Side-chain swaps in a nanobody designed against ArsD

The target was the arsenical resistance operon trans-acting repressor ArsD from Syntrophothermus: MADEKVLVEVFDGKAVAIGCGCSAPCGSDEGCGADISWKEATEKLACDLSRTYGEKVEVKYVDTREKGIKAYPMIQRLAEVGYPFPIISIGGKPRLAGAIDVEQIQSMLDEVLSA

The starting nanobody (VHH) had 126 residues: EVQLLESGGGLVQAGDSLRLSCAASGRTSSIYGMGWFRQAPGKEREFVAAINIRGGSTYYADSVKGRFTISRDNAKNTVYLQMNSLKPEDTAIYYCAAAEFDSDNLGHLDVVADYWGQGTQVTVSS

Numbering is sequential along each chain and follows no antibody scheme. The site on ArsD centred on a strand, Lys93 to Ala97. On one side lay a helix carrying Arg77, Leu78 and Val81, followed by the Gly82 to Pro84 loop; on the other lay a helix carrying Gln104, Met108 and Glu111. The nanobody's CDR3 covered the strand and the first flank, while CDR1 and CDR2 reached the second.

All structures and binding outcomes here were computed, and none was measured. Each round was compared with the baseline, the best design up to that point, and every swap was in the nanobody.

Round 1. When p.Tyr32Met was made in CDR1, predicted binding was comparable, and the baseline stood. The tyrosine had hydrogen-bonded to the target's Gln104 and rested against Met108. Methionine kept only the Met108 contact, so that hydrogen bond appeared dispensable.

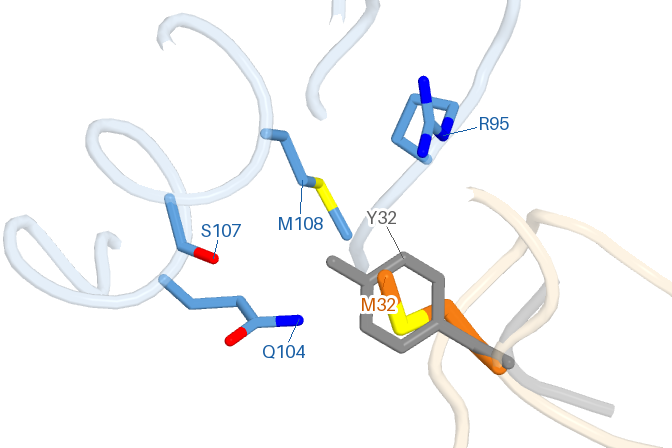
The p.Tyr32Met swap near target Gln104 and Met108, with the old side chain in gray, the new in orange and target residues in blue. Throughout, dashed lines are the polar contacts of just the one model drawn; the text goes by what most predictions agree on, which may be fewer bonds.

Round 2. Carrying p.Val111Asp in CDR3, the nanobody was predicted to bind less readily, and the swap was dropped. Valine had lain against the target's Arg77, Leu78 and Val81, whereas aspartate reached only Val81. A carboxylate probably suited this largely greasy patch poorly, and new contacts from the nanobody's Ser103 and Val112 to target Tyr83 did not compensate.

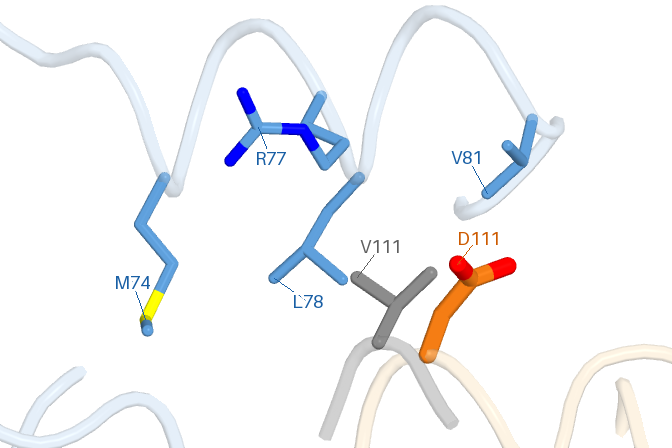
The p.Val111Asp swap beside target Arg77, Leu78 and Val81.

Round 3. Given p.Asp102Glu and p.Val111Leu, both in CDR3, the model expected diminished binding, so neither was kept. Glu102 still paired its backbone with the target strand at Arg95 and added Ala97, but lost aspartate's hydrogen bond to Gln104. Leu111 held target Leu78 and Val81 while giving up Arg77. Either longer side chain may have fitted less well.

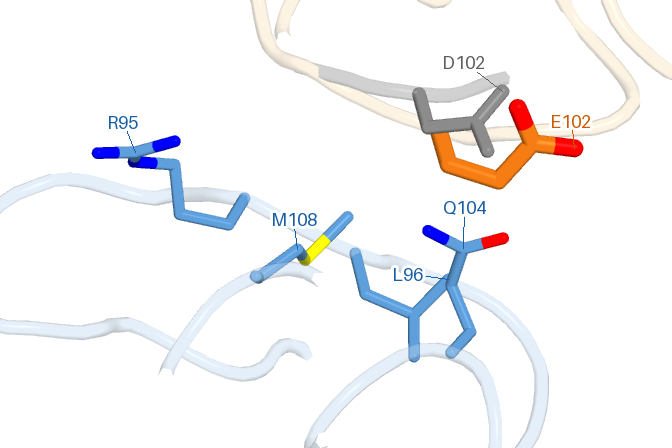
The p.Asp102Glu swap with target Arg95, Leu96, Gln104 and Met108.

Round 4. There was reason to expect that p.Ser30Phe in CDR1 with p.Glu100Thr in CDR3 left binding neither stronger nor weaker, and the baseline stayed. Phenylalanine leaned on the target's Glu111, which serine had only grazed. Threonine gave up glutamate's salt bridges to target Lys93 and Arg95 but hydrogen-bonded to Arg95. Either both changes mattered little or they cancelled.

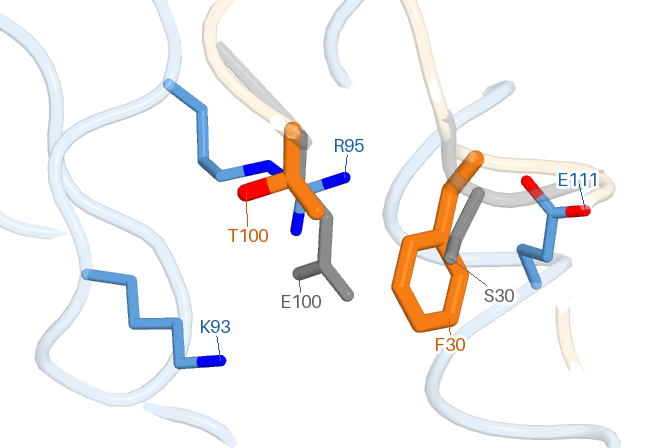
The p.Glu100Thr and p.Ser30Phe swaps with target Lys93, Arg95 and Glu111.

Round 5. With p.His108Tyr applied in CDR3, modelled binding was reduced, and histidine was retained. Both rings lay against the target's Val81 and Tyr83, but the nanobody's Asn105 no longer packed against Tyr83. The larger ring may have disturbed its neighbour without gaining a partner of its own.

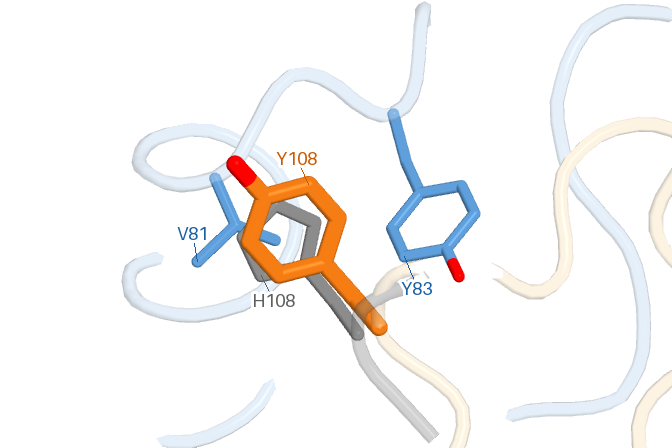
The p.His108Tyr swap beside target Val81 and Tyr83.

Round 6. The pair p.Arg54Val in CDR2 and p.Asp114Leu in CDR3 gave a looser predicted binder than the baseline and was set aside. Arginine's hydrogen bond to the target's Gln104 disappeared, with no lasting contact from valine. Leucine could not replace aspartate's salt bridge to target Lys93 and hardly reached it. Either polar loss could have been responsible.

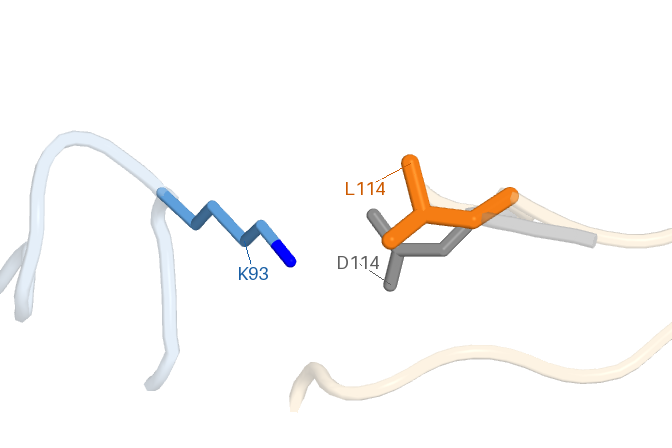
The p.Asp114Leu swap near target Lys93.

Round 7. When p.Gly55Ser was made in CDR2, predicted binding was better, and this became the baseline. Neither residue made steady contact with ArsD, so the contacts did not explain the gain. Serine allows fewer backbone conformations than glycine and might have steadied the loop.

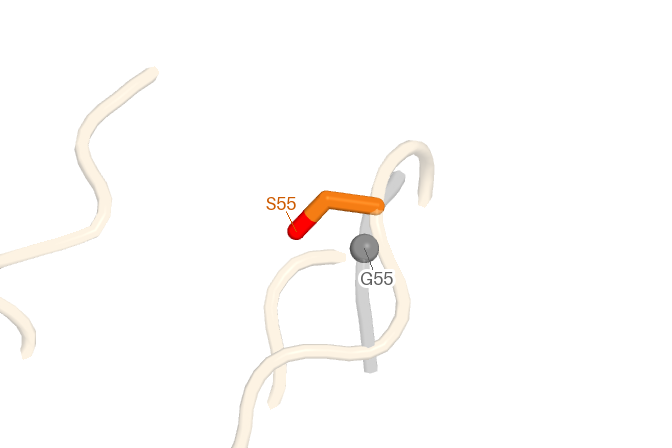
The p.Gly55Ser swap, with no target residue near enough to draw.

Round 8. Carrying p.Asn105Tyr in CDR3, the nanobody was predicted to bind more readily, and the swap joined the baseline. Asparagine had engaged only the target's Tyr83. Tyrosine spread across Val81, Gly82, Tyr83 and Pro84 and hydrogen-bonded to the Val81 backbone, its broad ring plausibly suiting this loop. Nearby, the nanobody's Phe101 gained target Leu78 and Ala97, and Asp102 extended its backbone pairing to Ala97, although Arg27 lost its salt bridge to target Glu111.

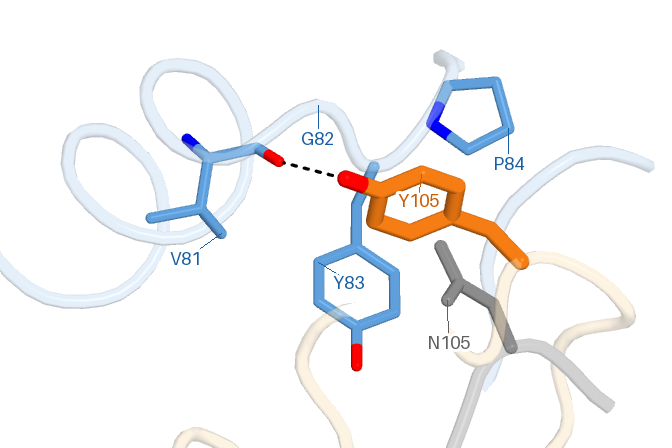
The p.Asn105Tyr swap against target Val81, Gly82, Tyr83 and Pro84.

Round 9. Given p.Asn52Arg in CDR2, the model expected essentially unaltered binding, and the swap was not adopted. Neither side chain held a contact with ArsD. The nanobody's Ser29 lost its hydrogen bond to target Glu111 at no apparent cost.

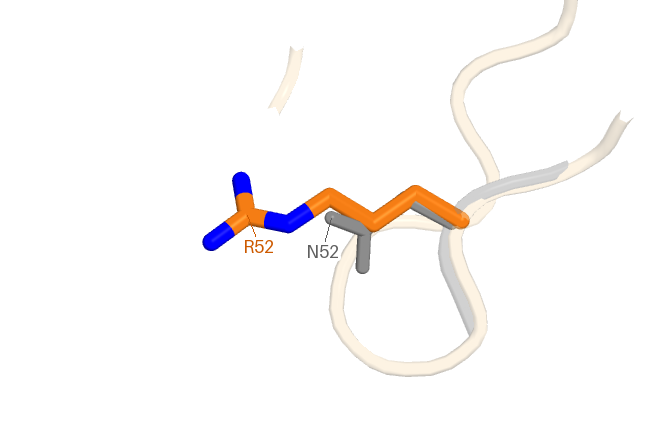
The p.Asn52Arg swap, with no target residue within drawing range.

Round 10. There was reason to expect that p.Phe101Leu with p.Tyr105Asn, both in CDR3, made binding much weaker, and the pair was rejected. Leucine kept the target's Tyr83, Pro94, Arg95 and Leu96 but lost Leu78 and Ala97. Asparagine hydrogen-bonded to Gly82 and Tyr83 but no longer covered Val81 or Pro84. Undoing round 8 probably contributed, though leucine's share could not be separated.

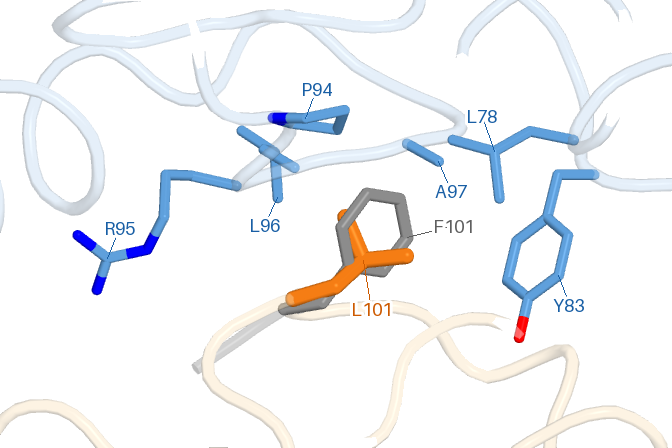
The p.Phe101Leu swap among target Leu78, Tyr83 and Pro94 to Ala97.

Round 11. With p.Phe101Pro applied, modelled binding was greatly reduced, and the baseline held. Phenylalanine had sat between the target's Leu78, Tyr83 and the Pro94 to Ala97 strand. The variant could not be placed reliably, leaving no new contacts to read. Proline would fill less of this space and might distort the backbone beside the strand-pairing Asp102.

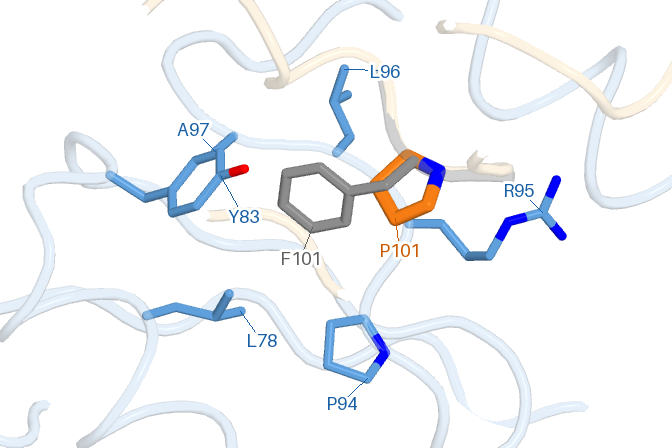
The p.Phe101Pro variant laid onto the earlier pose, with target Leu78, Tyr83 and Pro94 to Ala97.

Round 12. The swap p.Phe101Asn gave a far looser predicted binder than the baseline and was discarded. Again the model found no trustworthy arrangement of the complex. A small polar amide seemed a poor substitute in mostly nonpolar surroundings; taken with proline, it suggested that this position needed hydrophobic bulk.

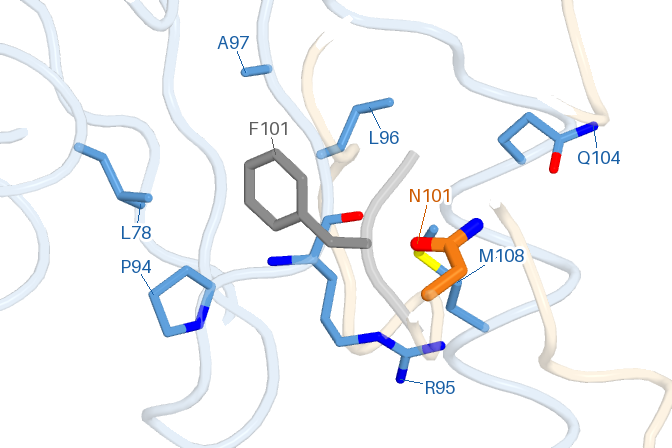
The p.Phe101Asn variant laid onto the earlier pose, with target Leu78, Pro94 to Ala97, Gln104 and Met108.

Round 13. When p.Tyr105Asp was made, predicted binding was poorer, so tyrosine stayed. Like the original asparagine, aspartate engaged only the target's Tyr83, surrendering Val81, Gly82 and Pro84. The nanobody's Tyr32 also let go of target Gln104, and Phe101 of Leu78. A short side chain apparently could not cover the loop.

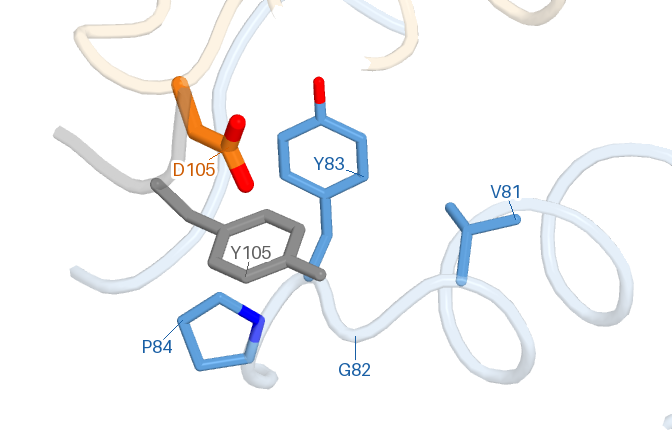
The p.Tyr105Asp swap beside the target's Val81 to Pro84 stretch.

Round 14. Carrying p.Phe101Leu and p.Ala113Val in CDR3, the nanobody was predicted to bind more readily, and both entered the baseline. Leucine again kept the target's Tyr83 and Pro94 to Leu96 while losing Leu78 and Ala97. Position 113 had no steady target contact before or after. The contacts did not account for the gain, and neither swap could be credited alone, but leucine was evidently acceptable alongside Tyr105 and Val113.

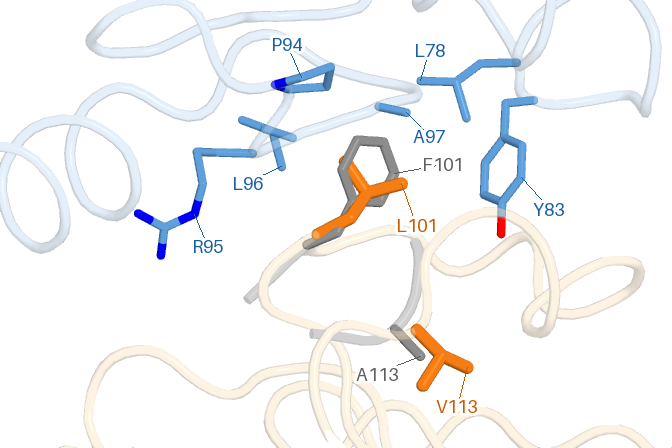
The p.Phe101Leu and p.Ala113Val swaps, with target Leu78, Tyr83 and Pro94 to Ala97.

Round 15. Given p.Ser30Arg in CDR1, the model expected much the same binding, and serine remained. In this baseline its backbone hydrogen-bonded to the target's Arg95 and Glu111. Arginine formed a salt bridge with Glu111 but brought its positive charge close to Arg95, so attraction and repulsion may have balanced.

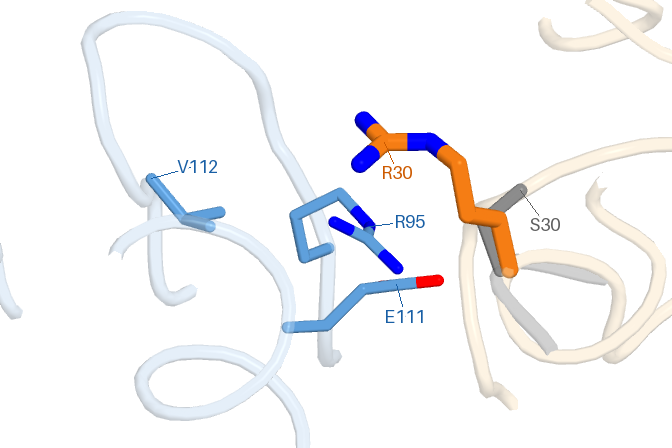
The p.Ser30Arg swap near target Arg95, Glu111 and Val112.

Round 16. There was reason to expect that p.Ser30Pro made binding neither stronger nor weaker, and the baseline was unchanged. Proline, which lacks an amide hydrogen, kept the backbone bond to the target's Arg95 but not the one to Glu111. With such different side chains tolerated, position 30 seemed to contribute little.

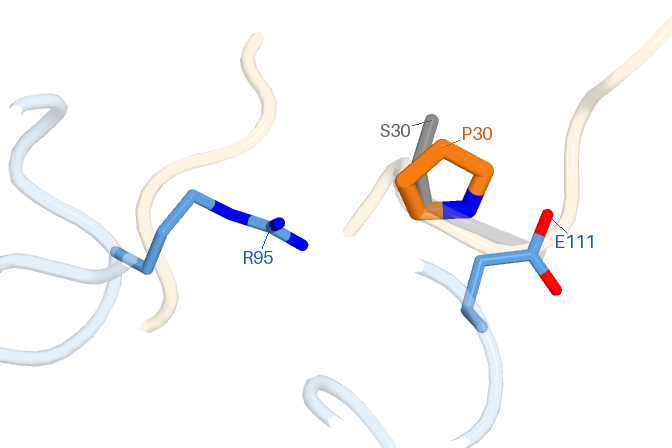
The p.Ser30Pro swap near target Arg95 and Glu111.

Round 17. With p.Ser29Lys in CDR1 and p.Tyr105Leu in CDR3 applied, modelled binding was reduced, and neither was carried forward. Lysine merely brushed the target's Glu111, to which serine had hydrogen-bonded. Leucine touched target Gly82 and Tyr83 but missed Val81 and Pro84. Backbone hydrogen bonds from the nanobody's Asp102 to target Ala97 and from His108 to Tyr83 also went. Earlier rounds made the loss of tyrosine the likelier cause, though it was not isolated here.

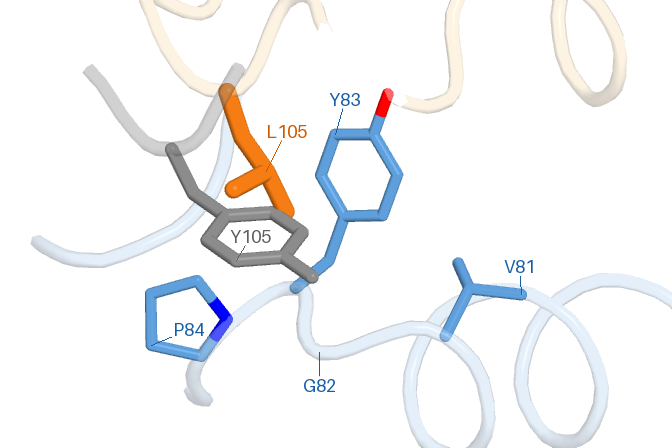
The p.Tyr105Leu swap against the target's Val81 to Pro84 stretch.

Round 18. The swap p.Ser29Arg gave about as tight a predicted binder as the baseline, which was retained. Arginine lost serine's hydrogen bond to the target's Glu111 and scarcely reached that residue, despite their opposite charges. As in round 9, the bond appeared expendable.

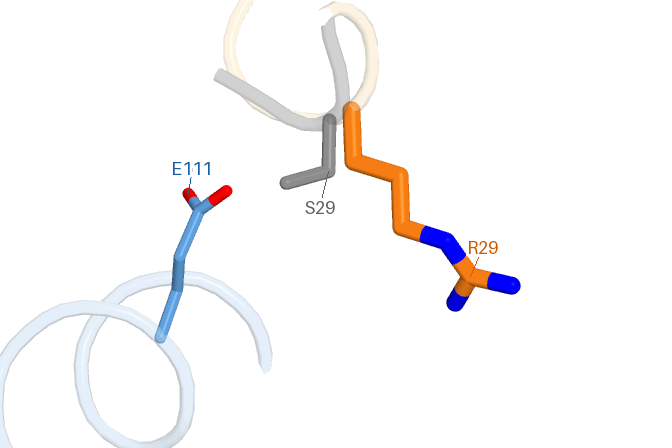
The p.Ser29Arg swap near target Glu111.

The best design was that of round 14, which carried p.Gly55Ser, p.Phe101Leu, p.Asn105Tyr and p.Ala113Val. Its interface was modelled with confidence, and its predicted binding was far better than the starting nanobody's.

Its sequence was: EVQLLESGGGLVQAGDSLRLSCAASGRTSSIYGMGWFRQAPGKEREFVAAINIRSGSTYYADSVKGRFTISRDNAKNTVYLQMNSLKPEDTAIYYCAAAELDSDYLGHLDVVVDYWGQGTQVTVSS

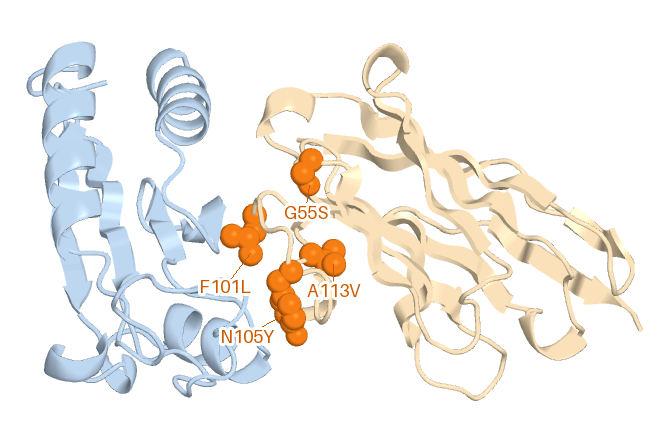
The final complex, with ArsD in pale blue, the nanobody in pale orange and side chains that differ from the start as orange spheres.

Overall, the predictions favored an interface carried by CDR3. Nanobody position 101 needed a sizeable hydrophobic side chain against the target's Tyr83 and Pro94 to Leu96: phenylalanine, or leucine in the company of Tyr105 and Val113. Position 105 did best with tyrosine, spanning target Val81 to Pro84. The nanobody's Val111 suited the patch around target Val81, and His108 was preferred to tyrosine. Asp102, pairing with the target strand, and Asp114, bridging to target Lys93, looked worth keeping, though each was changed only alongside another residue. Ser55 and Val113 belonged to the best design without steadily touching ArsD.

The predictions argued against proline or asparagine at nanobody position 101, short polar side chains at 105 and aspartate at 111. The CDR1 edge was forgiving, and positive charges placed near the target's Glu111 brought no predicted gain. What the models favored most clearly was close, largely nonpolar coverage of the surface around the target's Tyr83, with backbone pairing along the adjacent strand.